# Nanobody design against an SCP2 domain protein from Chironomus

The target was an SCP2 domain-containing protein from Chironomus, possibly a single domain of it.

Target sequence: MGLISEAEAFPKIQARLDKVDPNNQKVVHVFKLKIQQNGAIVKTMMLDLVKIKFYEGDEEAECTLVLDDALLNDIVFKRTDGMEELKDGRLVVEGNVELLMKLKEALSGPPPS

Starting nanobody: QVQLQESGGGLVQAGGSLRLSCAASGRTFSISIMGWFRQAPGKEREFVAAVLLSKGRTYYADSVKGRFTISRDNAKNTVFLQMNSLKPEDTAVYYCAGKEEPLMVVSASAFDYWGKGTQVTVSS

The site centred on the target's helical Leu86, Lys87 and Asp88, a loop through Gly89, and a strand from Val92 to Glu94. The nanobody met it with CDR2 and CDR3, while framework Asp62 formed a salt bridge with target Lys34. Numbering is sequential along each chain, without an antibody scheme. All structures and changes in binding were computed, not measured. Each round modified the working design, the best one so far.

## Round 1

Arginine went in place of Leu52, glutamine in place of Tyr59 and glutamine in place of Pro102. On the target, the leucine had touched Asp88, the tyrosine Val66, Val92 and Glu94, and the proline, faintly, Leu86 and Lys87. The variant was predicted to be strongly affinity-lowering. No reliable pose emerged, perhaps because the tyrosine's broad packing was lost.

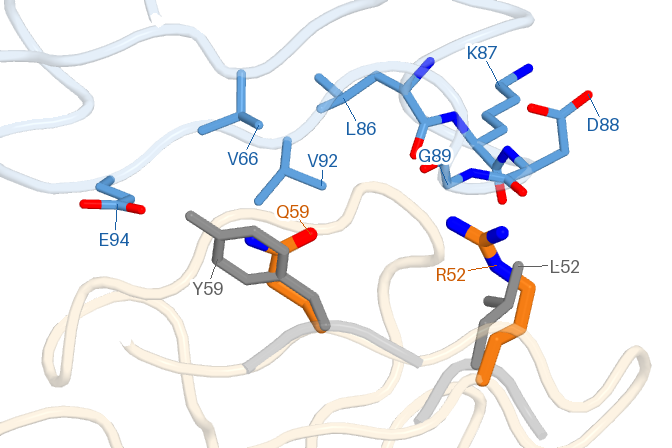
Glutamine 59 and arginine 52 overlaid on the earlier pose, with old side chains gray, new ones orange and target residues, including Asp88 and Glu94, blue. Only one of the repeated predictions is pictured each time, with dashes for its possible hydrogen bonds; only those that persist from model to model count as bonds in the text.

## Round 2

CDR3 took methionine in place of Leu103, valine in place of Met104 and glycine in place of Val105. This stretch had covered target Leu86, Val92 and Val97, among others. The modelled interface was much less stable. Its geometry was uncertain, but glycine may have removed packing and loosened the loop.

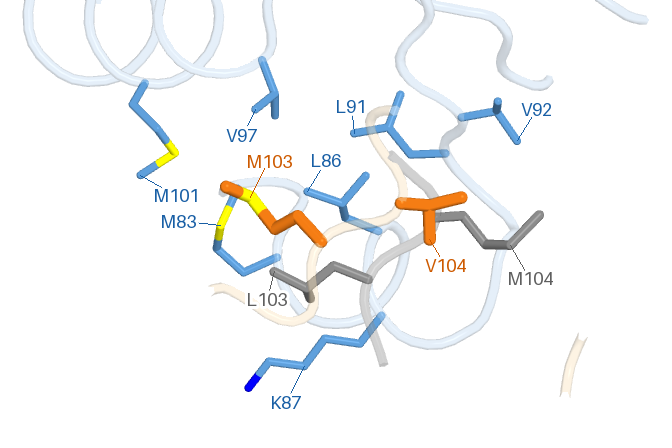
Valine 104 and methionine 103 near target Leu86, Lys87 and Val92.

## Round 3

Lysine went in place of Arg57, glutamine in place of Tyr59 and isoleucine in place of Leu103. The originals had, respectively, hydrogen-bonded to the target's Asp88 backbone, bonded to its Glu94, and rested on its Leu86 and Lys87. Predicted binding appeared severely impaired. No dependable pose was found, possibly because shorter CDR2 side chains could not keep those bonds.

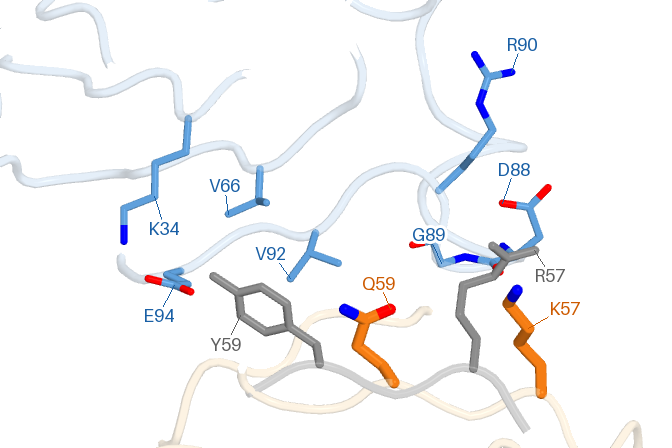
Glutamine 59 and lysine 57 near target Asp88, Val92 and Glu94.

## Round 4

CDR3 received asparagine in place of Pro102, tyrosine in place of Met104 and threonine in place of Ser107. The proline had grazed the target helix, the methionine had lain against target Gly89 and Val92, and the serine had bonded to target Gly95's backbone. Predicted affinity rose above the starting level, making this the working design.

Tyr104 kept the backbone hydrogen bonds to target Leu86 and Val93 and added packing against Leu86. The other replacements preserved their contacts, while binder Leu103 left target Lys87. The ring plausibly filled this nonpolar patch better, though its contribution was not isolated.

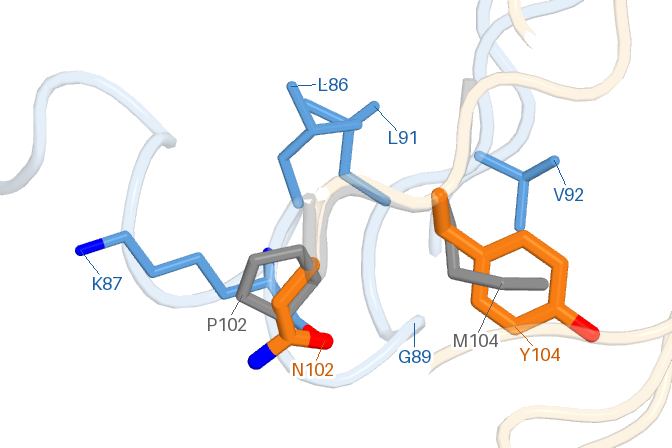
Tyrosine 104 and asparagine 102 near target Leu86, Lys87 and Val92.

## Round 5

Arginine went in place of Leu103, which had touched target Leu86, and tyrosine in place of Thr107, which had bonded to target Gly95. The prediction classed the pair as sharply affinity-lowering. The complex was unresolved; a charge may suit the leucine patch poorly, or the ring may have crowded the glycine.

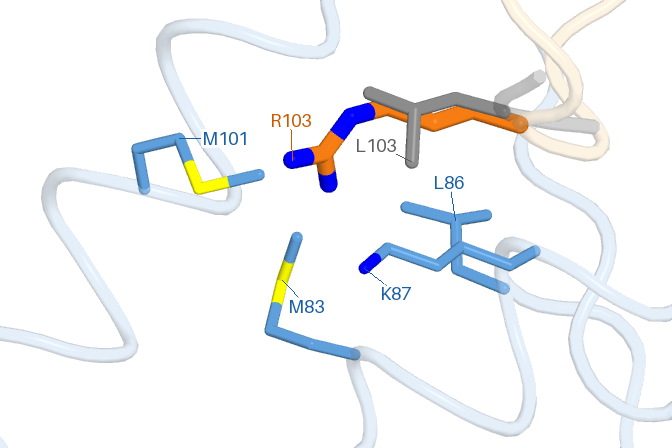
Arginine 103 overlaid on the earlier pose near target Met83, Leu86 and Lys87.

## Round 6

Phenylalanine went in place of Arg57, Tyr59 and Leu103, the partners of target Asp88, Glu94 and Leu86 respectively. The interface was expected to be far less stable. No convincing pose remained, plausibly because phenylalanine cannot make either CDR2 side-chain hydrogen bond.

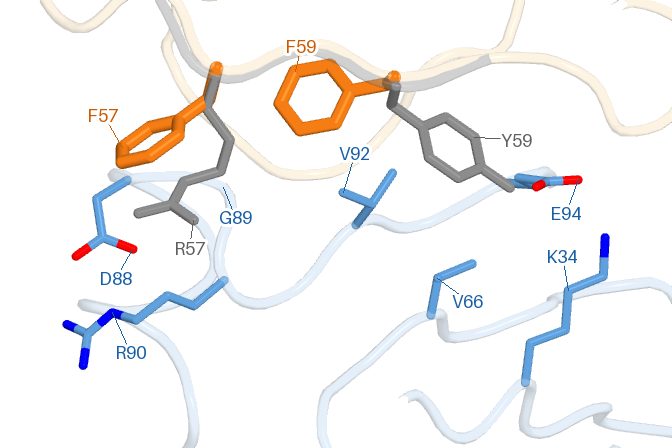
Phenylalanines 57 and 59 overlaid on the earlier pose near target Asp88 and Glu94.

## Round 7

Aspartate went in place of Glu101, which had no lasting target contact, and phenylalanine in place of Tyr104, which had packed against target Leu86, Gly89 and Val92. The pair appeared to improve computed binding and joined the working design.

Phe104 kept the backbone bonds but lost the Leu86 packing, and Asp101 made no steady contact. Binder Asn102 and Leu103 both settled against target Lys87. Dropping the hydroxyl may have suited the nonpolar surface, or aspartate may have adjusted the loop.

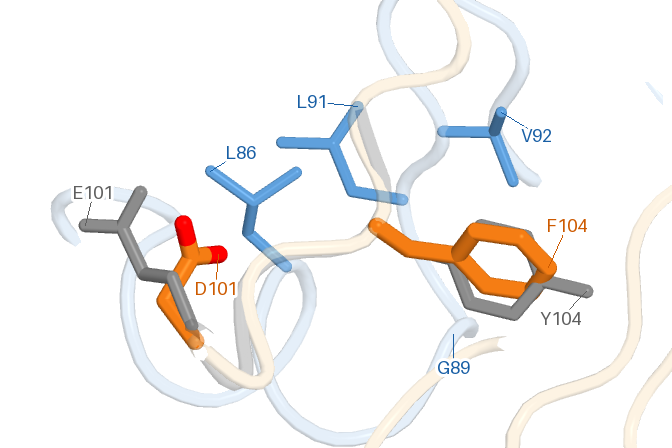
Phenylalanine 104 and aspartate 101 with target Leu86, Gly89 and Val92.

## Round 8

This round put tyrosine in place of Lys55, threonine in place of Arg57 and tyrosine in place of Phe104. The basic residues had contacted target Asp88, and the ring target Gly89 and Val92. Predicted affinity sank far below the working design's.

Those contacts survived and Tyr104 regained packing with target Leu86, while binder Val106 left target Glu94. Removing positive charge near the aspartate may have hurt, as may the restored hydroxyl.

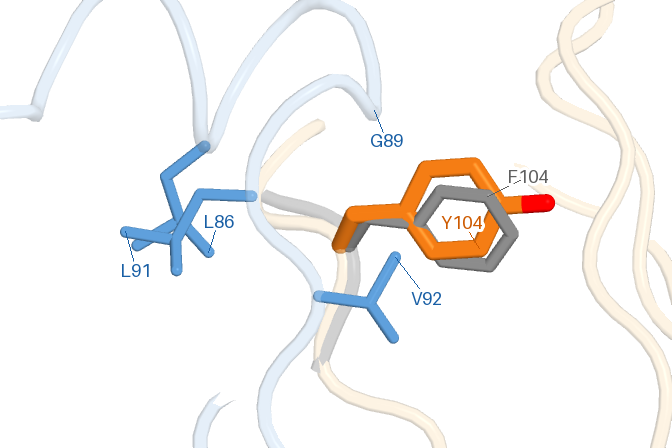
Tyrosine 104 near target Leu86, Gly89 and Val92.

## Round 9

CDR3 took alanine in place of Asn102, arginine in place of Leu103 and phenylalanine in place of Val106. The first two positions had touched target Lys87, and the valine the target strand. The variant was computed to be strongly affinity-lowering. It had no trustworthy pose; repulsion from the lysine or crowding at the strand could be responsible.

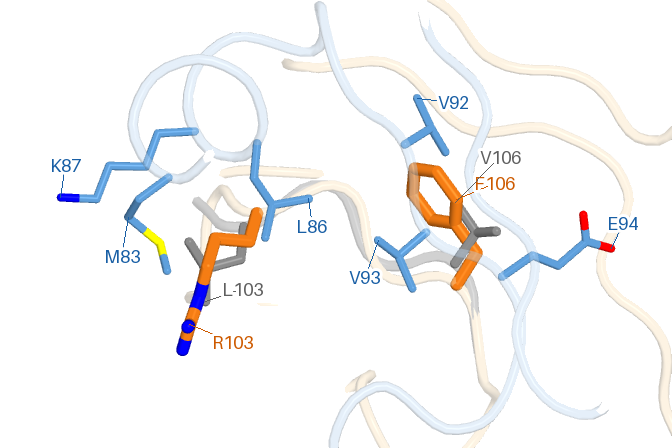
Arginine 103 and phenylalanine 106 overlaid on the earlier pose near target Lys87 and Val92.

## Round 10

Arginine went in place of Leu52, which had touched target Asp88, and leucine in place of Asn102, which had touched target Lys87. The predicted interface was much less stable.

Arg52 bonded to target Lys87's backbone without forming a salt bridge. Binder Arg57 shifted its bond from target Asp88 to Gly89, and binder Lys55 also left Asp88. Disturbing that cluster probably outweighed the new bond.

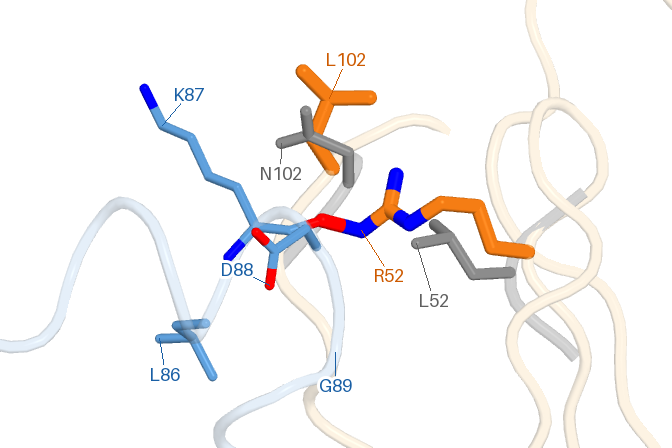
Arginine 52 and leucine 102 near target Lys87 and Asp88.

## Round 11

Histidine went in place of Arg57, which had bonded to target Asp88, and glycine in place of Val106, which had lain against target Val92 and Glu94. Modelled binding appeared badly impaired. Placement was uncertain, but histidine may lack the reach, and glycine may have loosened the backbone pairing with target Val93.

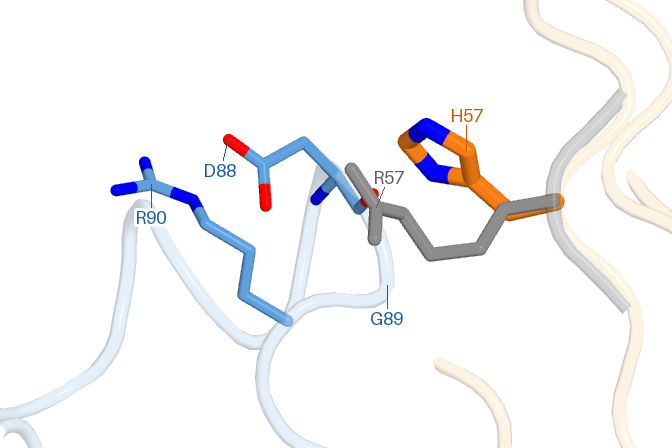
Histidine 57 overlaid on the earlier pose near target Asp88, Gly89 and Arg90.

## Round 12

The replacements were tyrosine in place of Leu52, glutamine in place of Asn102 and tryptophan in place of Leu103. Together the originals had covered target Leu86 to Asp88. Computed affinity fell far below the working design's.

Tyr52 bonded to target Lys87's backbone and Trp103 reached target Met83, while Gln102 only brushed the helix. The mostly enlarged contacts did not explain the loss.

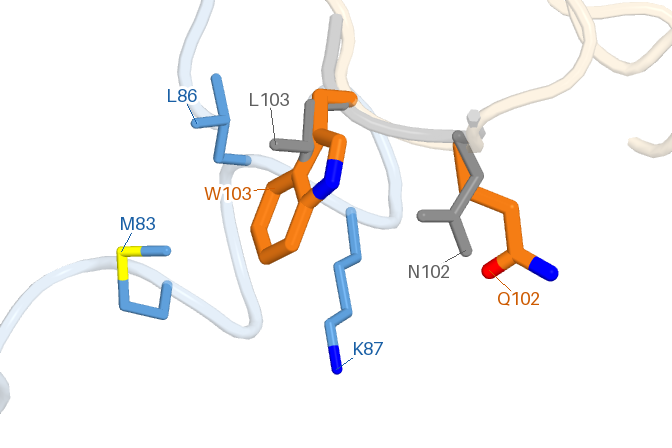
Tryptophan 103 and glutamine 102 near target Met83, Leu86 and Lys87.

## Round 13

Isoleucine went in place of Leu103, Val105 and Val106, whose target partners included Leu86, Val97 and Val92 respectively. The variant was predicted to be heavily affinity-lowering. All three kept their contacts, although binder Lys55 left target Asp88. The contacts explained little, but the fit may be sensitive to side-chain shape.

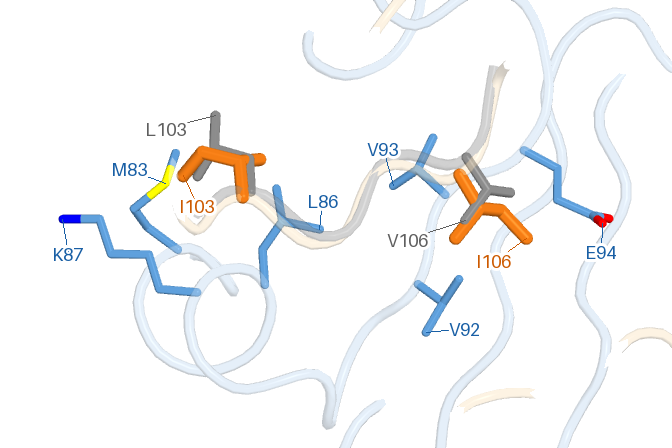
Isoleucines 106 and 103 near target Leu86, Val92 and Glu94.

## Round 14

Tryptophan went in place of both Asn102 and Leu103, which had shared target Lys87. The computed interface was far less stable. No reliable pose formed, perhaps because adjacent bulky rings could not fit beside the helix.

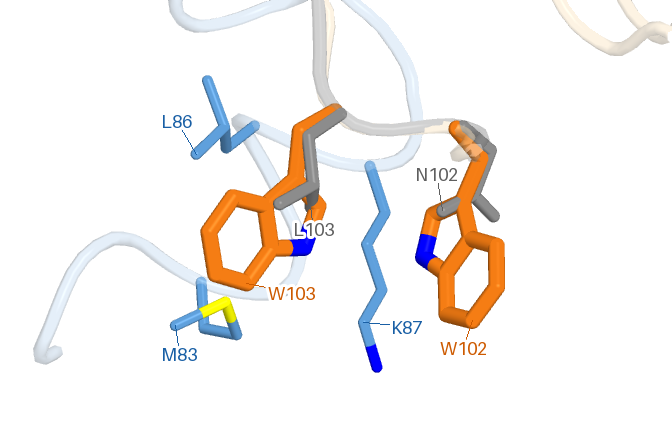
Tryptophans 102 and 103 near target Met83, Leu86 and Lys87.

## Round 15

CDR3 received tyrosine in place of Asn102, proline in place of Leu103 and tryptophan in place of Val106. The first two positions had touched the target helix, and the third its strand. Predicted binding appeared greatly impaired. The pose was undetermined; proline may have distorted the loop, or the rings crowded it.

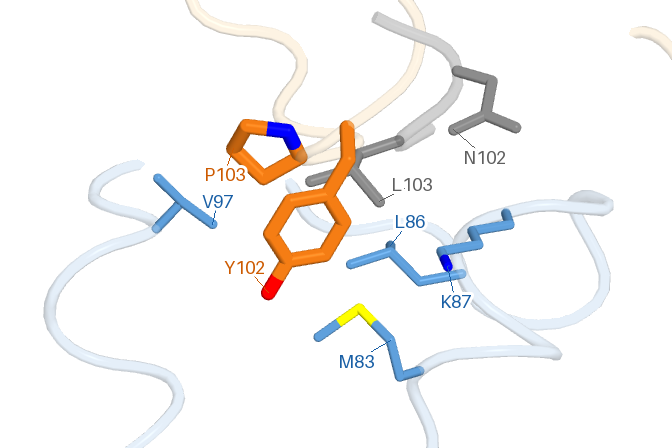
Tyrosine 102 and proline 103 overlaid on the earlier pose near target Leu86 and Lys87.

## Round 16

Tyrosine went in place of Arg57 and aspartate in place of Tyr59, the hydrogen-bond partners of target Asp88 and Glu94. Expected affinity dropped far below the working design's. No credible pose emerged, and the new aspartate may have been repelled by the glutamate.

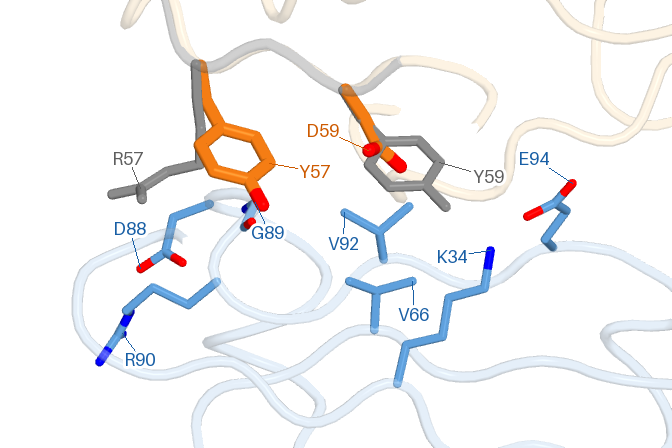
Tyrosine 57 and aspartate 59 overlaid on the earlier pose near target Asp88 and Glu94.

## Round 17

Isoleucine went in place of Leu103, which had touched target Leu86 and Lys87, and valine in place of Phe104, which had covered target Gly89 and Val92. The variant was predicted to be affinity-lowering.

Val104 lost the Gly89 packing and the backbone bond to target Leu86, and Ile103 left Lys87. Binder Tyr59 traded target Val66 and Glu94 for Gly89, and the framework salt bridge disappeared. Removing the ring may have let the nanobody shift.

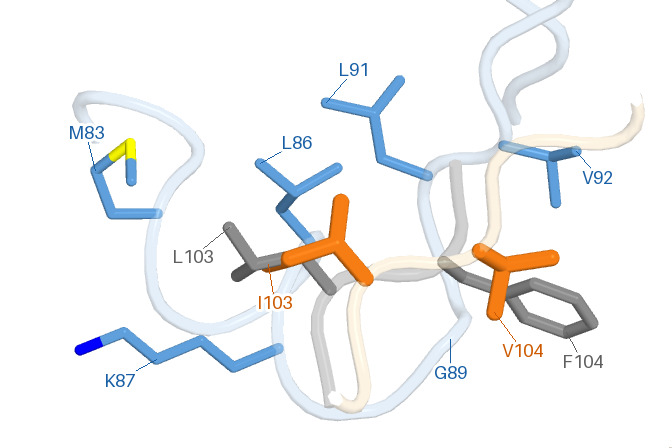
Valine 104 and isoleucine 103 near target Leu86, Gly89 and Val92.

## The resulting design and what the target favors

The best design came from round 7. It carried Asp101, Asn102, Phe104 and Thr107, and was predicted to bind far better than the start, with moderate confidence in its interface.

Final sequence: QVQLQESGGGLVQAGGSLRLSCAASGRTFSISIMGWFRQAPGKEREFVAAVLLSKGRTYYADSVKGRFTISRDNAKNTVFLQMNSLKPEDTAVYYCAGKEDNLFVVTASAFDYWGKGTQVTVSS

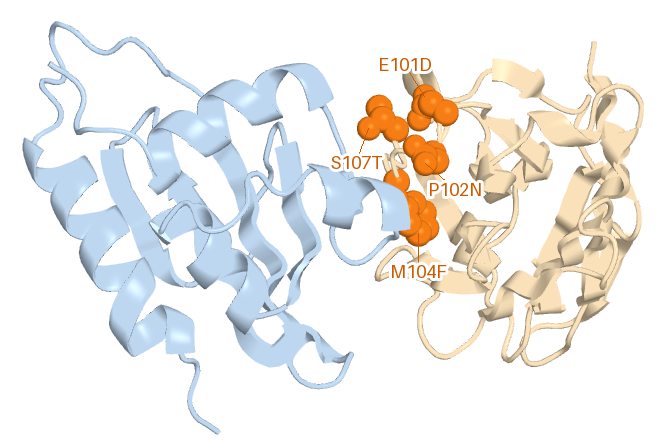
The final complex, with the target pale blue, the binder pale orange and side chains changed from the start as orange spheres.

The predictions favored a CDR3 whose backbone bonded to target Leu86 and Val93, with an aromatic residue at binder position 104, phenylalanine in the best combination. Nonpolar Leu103, Val105 and Val106 flanked it, with a small hydroxyl-bearing residue at 107 for target Gly95. In CDR2 they favored Leu52 and the basic Lys55 and Arg57 around target Asp88, and Tyr59, with its ring against target Val66 and Val92 and its hydrogen bond to Glu94. Framework Asp62 supplied an acidic partner for target Lys34.

Replacements always came in groups, so these preferences remain inferences. The predictions argued against removing CDR2's positive charges or hydrogen-bond donors, enlarging Leu52, replacing Leu103, or putting glycine or larger side chains at 105 and 106.